The target was the ribonuclease VapC from Deinococcus, or possibly a single domain of it. Its binding site spanned two neighboring loops, each bearing a proline and a histidine, and the helical surfaces flanking them.

Target sequence: MLTVFDTSAIVAALTRNHPRFLWADEQVTAADQPALCAHSLAESYAVMTGHPQLRYPPAQVREVLERLSQTWTVLPLTPADYLDAATRCRDLGLQGGAIYDTLIAQAALRASAQGLVTLNAKHFRRLGPDVEVLVRSPEV

The starting design was an 85-residue minibinder with three helices: MTLKEKALAFAEKYLAKHYGEYEEMGEEFKAPVGFGDADEWLKDMALFAMFNKFTEENGITSDEELEAVANYLEAAIDEKQEENR

Structure prediction before any mutation:
Amino acid sequence: MLTVFDTSAIVAALTRNHPRFLWADEQVTAADQPALCAHSLAESYAVMTGHPQLRYPPAQVREVLERLSQTWTVLPLTPADYLDAATRCRDLGLQGGAIYDTLIAQAALRASAQGLVTLNAKHFRRLGPDVEVLVRSPEV
Amino acid sequence: MTLKEKALAFAEKYLAKHYGEYEEMGEEFKAPVGFGDADEWLKDMALFAMFNKFTEENGITSDEELEAVANYLEAAIDEKQEENR
């Protein structure tokens, strides 16, 4: 049973002083099979090396992401997956960066994931009722 | 003062002084990464800084209290973002 983690949850789980580290780590520990969309590898690199409070060295991030890809299930993407994400965004009237969240959400749906763990619940809940029922977040 | 009261008082003072800096940082970070929106990055960066400063200054180490502080501070940022809409 797959649990997909978006980029925000992955970064939180990898960063011990992150405000949501404890919550994210509990989600990872509870997951039978933690998974990520392949796109989140690129986004995690961008955040971990560029975020002003993180700025991890590129070599260390590359190593961490390699280990993550060897221990979690990585959900691959095809050109059709990108076009399907664009179609969902078009149908919902969503623009710009919403497509990145949609790629992740549709990968979770395609893999029949039991959950989608994120720190940005609003960004995923707006993607449709099929995505909304999967969303797990620390928001109260 | 309770932990909640301390966290909310800290957040009010911190955001009154620093909110504009995080608006700029959020906009600046969105451009190079190409994903997320500026308000999302604002909240992420502000919460990260506030959480670590507050928990260090107040000696917060228990898991229950750390999670509570993150909740209080995030809610304060959410409220500040609504005021500025």

All structures and outcomes here reflect a computed picture of the interface, and none was measured at the bench.

At the outset, the binder's first helix and following loop lay against the target around Val47 and Pro52. Its second helix met the target loops carrying Pro19 and Gln53, and its third ran past target Arg20 and Leu22. Each mutant was made from the incumbent, the best design up to that point. Below, residues belong to the binder unless assigned to the target.

Phe51→Trp, in the second helix, came out far behind in the prediction. The phenylalanine had rested on target Pro19, and the larger indole reached target Asn17 and His18 as well. Contacts shifted elsewhere, however, with Phe35 losing target Glu43 and Tyr100. The extra bulk may have changed how the whole binder sat.

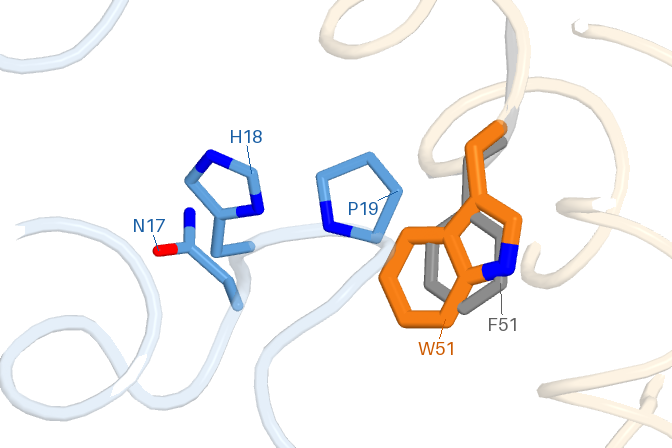
Phe51→Trp, with the old side chain in gray, the new one in orange, and target Asn17, His18 and Pro19 in blue. Throughout, dashed lines are the polar contacts of just the one model drawn; only those that persist from model to model count as bonds in the text.

Trp41→Glu and Met45→Ser, made together in the same helix, were predicted to destabilize the complex severely. Position 41 traded packing against target Val47 for a hydrogen bond to target His51. Met45 had covered target Pro52 and Gln53, with a backbone hydrogen bond to the latter, whereas serine only grazed that loop. Lost nonpolar surface was a likely cause, though neither substitution was tested alone.

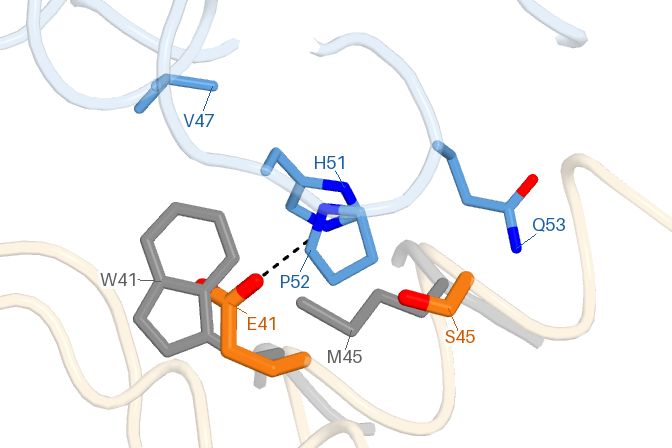
Trp41→Glu and Met45→Ser beside target Val47, His51, Pro52 and Gln53.

Phe48→Asp was predicted to be highly damaging. From the second helix, the ring had bridged both target loops, touching Thr15, Asn17, His18 and Pro19 in one and Gln53 and Leu54 in the other. The mutant could not be placed reliably, presumably because a short carboxylate neither filled that space nor tolerated burial.

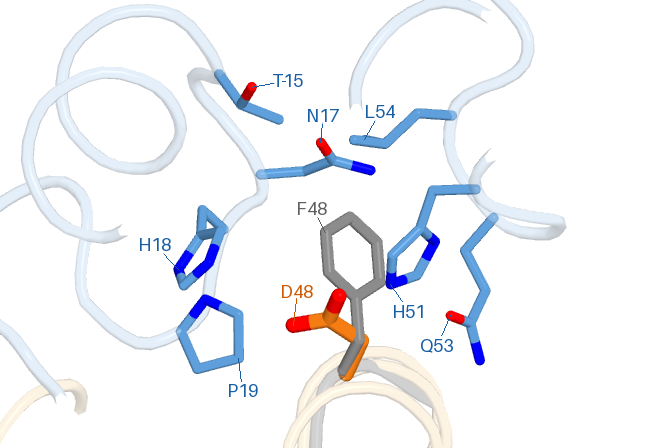
Phe48→Asp laid onto the earlier design's pose, among target residues including Thr15, Pro19, Gln53 and Leu54.

Combining Glu40→Asp in the second helix with Leu66→Ala in the third left the mutant far behind in the prediction. Glu40 had brushed target Asn120 and His123, while Leu66 had leaned on target Leu22. With both shortened, the binding arrangement became uncertain, and the two effects could not be separated.

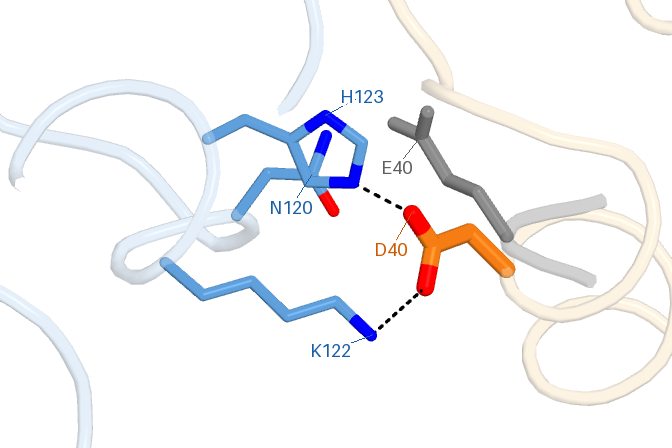
Glu40→Asp near target Asn120, Lys122 and His123.

Gly34→Phe, in the loop after the first helix, was predicted to be strongly destabilizing. Glycine had only skimmed target Tyr100, and the new ring found no lasting partner. Met25 and Trp41 lost their packing against target Pro52 and Val47, respectively, and Met45 lost its backbone hydrogen bond. Perhaps the loop needed glycine's small size or conformational freedom.

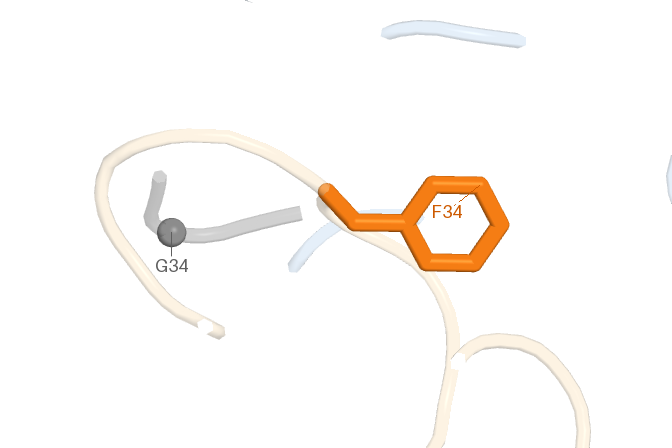
Gly34→Phe, with the old binder laid onto the new pose.

Glu67→Asn, in the third helix, was predicted to be tolerated, leaving the starting design as the incumbent. Glutamate had packed against target Leu22 while sitting near the like charge of target Glu26. Asparagine removed that charge but made only glancing contact with target Arg20, Leu22 and Trp23, so poorer packing may have offset any relief.

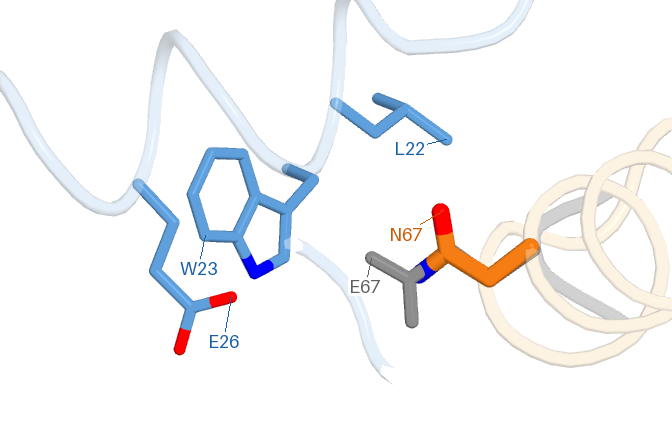
Glu67→Asn facing target Leu22, Trp23 and Glu26.

Glu67→Met came out ahead in the prediction and became the incumbent. Methionine also removed the charge, but it kept the contact with target Leu22 and extended over target Trp23 and Glu26. Farther away, Glu40 gained a hydrogen bond to target His123. The comparison with asparagine suggested that this patch rewarded a long nonpolar side chain more than neutrality alone.

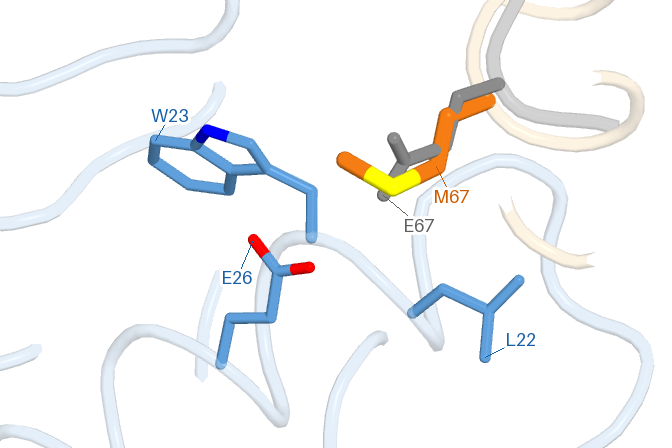
Glu67→Met facing target Leu22, Trp23 and Glu26.

On that background, Phe35→Ile in the loop and Asn71→Tyr in the third helix were together predicted to be very damaging. Phe35 had spanned target Glu43, Val47 and Tyr100, of which isoleucine kept only Glu43. Tyrosine lay against target Val140 but gave up Asn71's hydrogen bonds to the target's Arg20 and Glu139 backbone. Either loss could have been responsible.

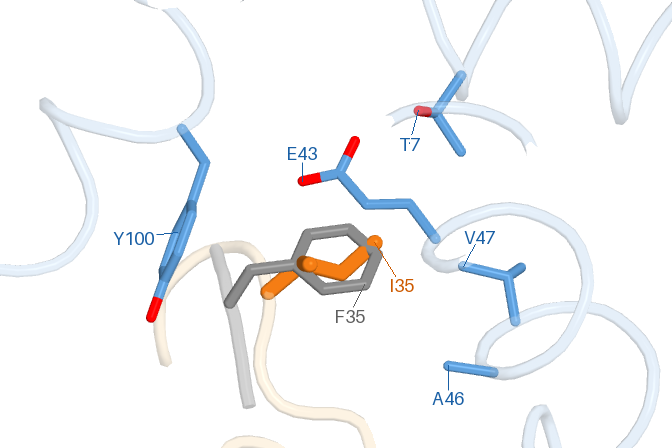
Phe35→Ile with target Thr7, Glu43, Ala46, Val47 and Tyr100.

The mutant carrying Phe48→Tyr and Glu74→Tyr fell far behind the incumbent in the prediction, and no dependable placement emerged. One substitution added a hydroxyl to the ring between the target loops, and the other removed the third helix's salt bridge to target Arg20. Both were plausible liabilities, but the pair did not distinguish them.

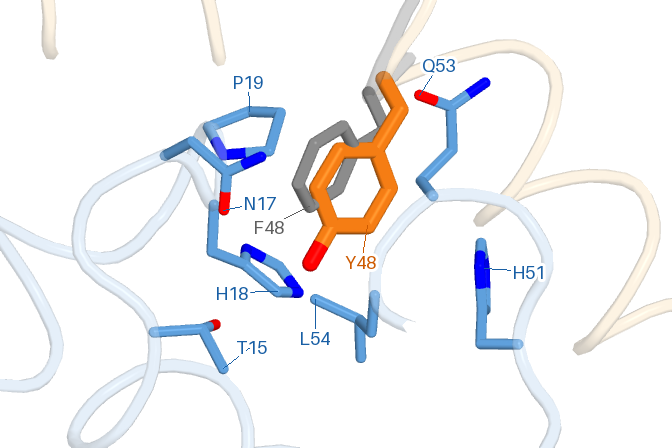
Phe48→Tyr among target residues including Thr15, His18, Pro19 and Leu54.

Phe51→Trp, now in the presence of Met67, was again predicted to destabilize the complex greatly. The indole added target Asn17 to the existing contact with target Pro19, while Met67 slipped off target Glu26. On both backgrounds, a local gain came with losses elsewhere, which suggested that the larger ring fitted poorly.

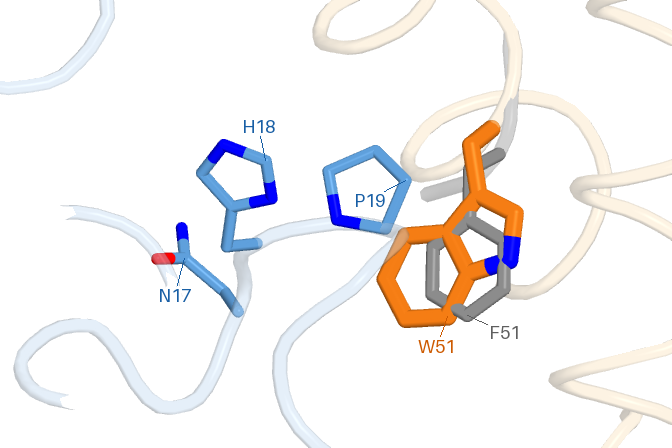
Phe51→Trp beside target Asn17, His18 and Pro19.

Met67→Val came out behind in the prediction. Valine still touched target Leu22 but fell short of target Trp23 and Glu26, and Glu40 lost its contact with target Asn120. Reach therefore seemed to matter along with hydrophobicity, although valine's lower helix propensity may also have contributed.

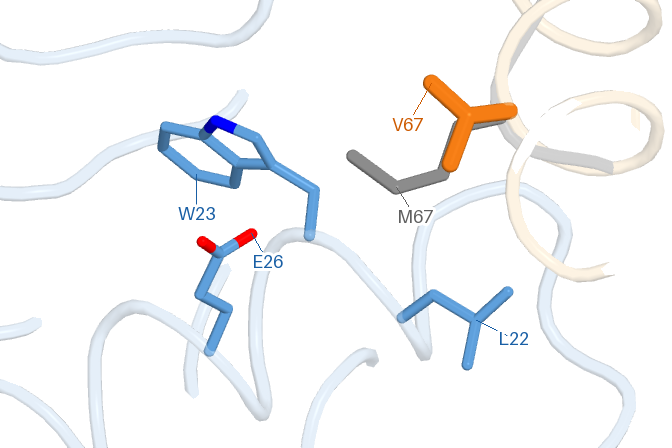
Met67→Val opposite target Leu22, Trp23 and Glu26.

Gly20→Ser in the first helix and Leu42→Ala in the second were jointly predicted to be advantageous, and both were carried forward. Neither position had a persistent target contact before or after. Trp41 gained packing against target His51, while Glu40 let go of target Asn120. These contacts did not clearly explain the gain, and neither substitution could be credited alone.

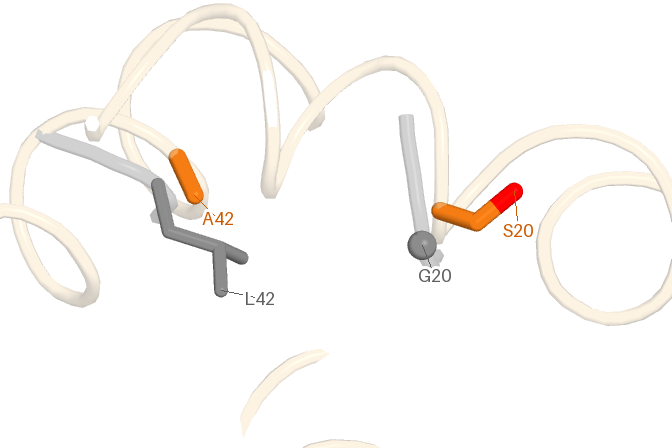
Gly20→Ser and Leu42→Ala within the binder.

Phe48→Arg was predicted to destabilize the complex. Arginine kept target Pro19, Gln53 and Leu54 and added target His51, but lost the target's Thr15, Asn17 and His18. Its long aliphatic stem probably replaced part of the ring's packing, which would fit a milder setback than the one seen with aspartate.

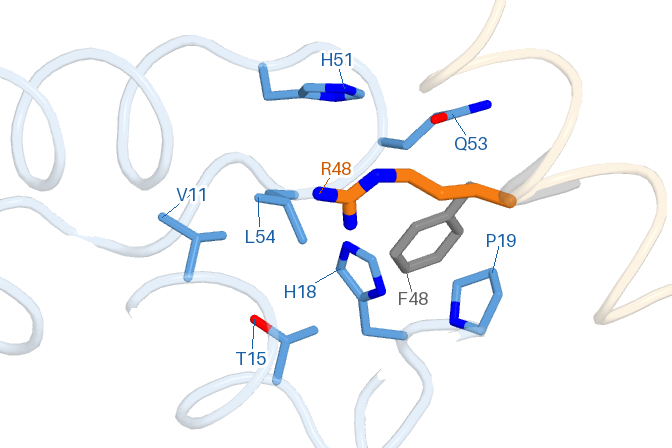
Phe48→Arg among target residues including Pro19, His51, Gln53 and Leu54.

Leu66→Ile drew level with the incumbent in the prediction and was not adopted. Both isomers rested against target Leu22, so the position of the branch appeared unimportant.

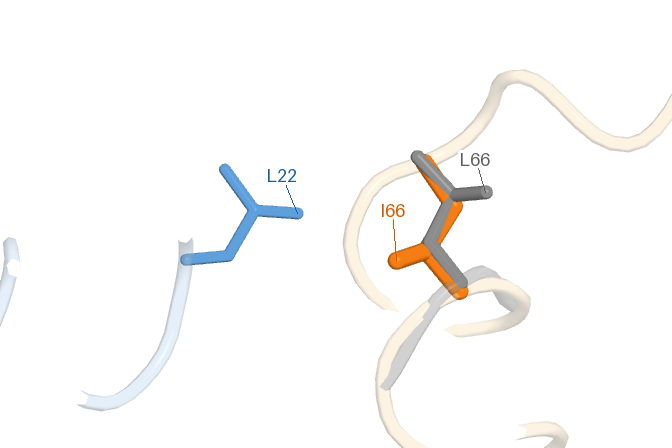
Leu66→Ile next to target Leu22.

Leu66→Val was predicted to be tolerated, and the incumbent stood. Although smaller, valine still reached target Leu22, apparently well enough for this peripheral contact.

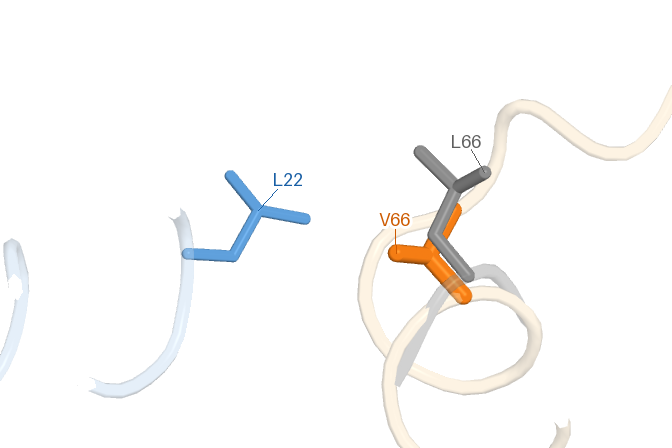
Leu66→Val next to target Leu22.

Leu66→Met made little difference to the prediction, so leucine stayed. Methionine preserved the contact with target Leu22, and the separation of Phe29 from target Pro52 carried no evident cost.

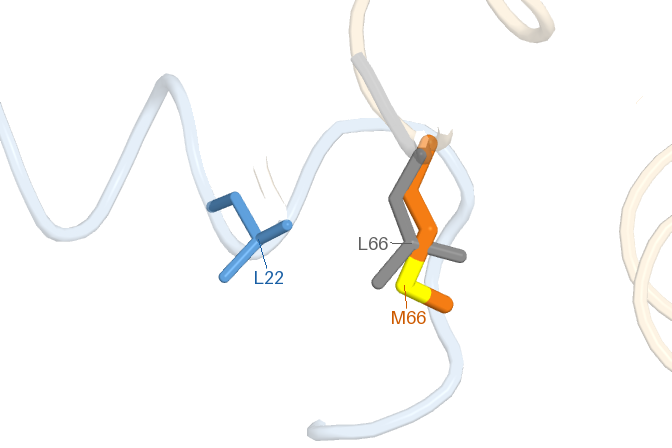
Leu66→Met next to target Leu22.

Glu40→Met, in the second helix, was predicted to stabilize the complex and was kept. Glutamate had touched and hydrogen-bonded to target His123, whereas methionine lay across both target Asn120 and His123. Asp37 now supplied a hydrogen bond to that histidine, and Phe35 gained target Thr7, although Met25 lost target Pro52. The benefit may have come from broader packing with the histidine still partnered.

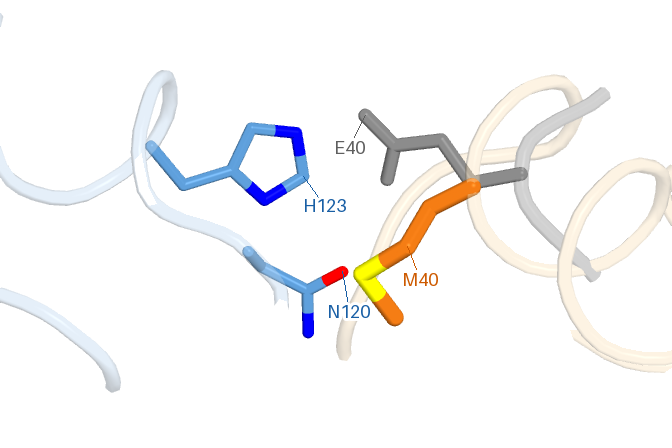
Glu40→Met beside target Asn120 and His123.

That mutant was the best design overall, carrying Gly20→Ser, Glu40→Met, Leu42→Ala and Glu67→Met. It came out far ahead of the starting design in the prediction, with a confidently modelled interface.

Final sequence: MTLKEKALAFAEKYLAKHYSEYEEMGEEFKAPVGFGDADMWAKDMALFAMFNKFTEENGITSDEELMAVANYLEAAIDEKQEENR

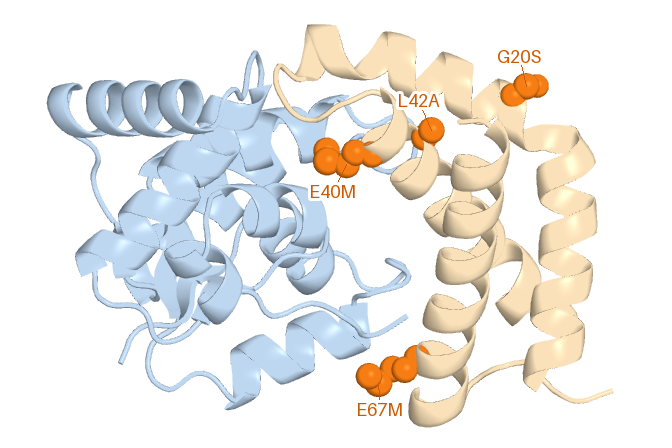
The final complex, with the target in pale blue, the binder in pale orange and the side chains changed from the start as orange spheres.

For this target, the predictions favored a central Phe48 bridging the two target loops, with Phe51 beside it on target Pro19. On the flanks they favored long, flexible, nonpolar side chains: Met67 across target Leu22, Trp23 and Glu26, and Met40 against target Asn120 and His123. Position 66 accepted leucine, isoleucine, valine or methionine about equally.

Evidence from paired substitutions was less specific, but it supported keeping the bulky Phe35, Trp41 and Met45, the polar Asn71 and Glu74 facing target Arg20, and Ser20 together with Ala42. The predictions argued against a charge at position 48, tryptophan at 51, a short side chain in place of Met67, and a bulky ring in place of the loop's Gly34.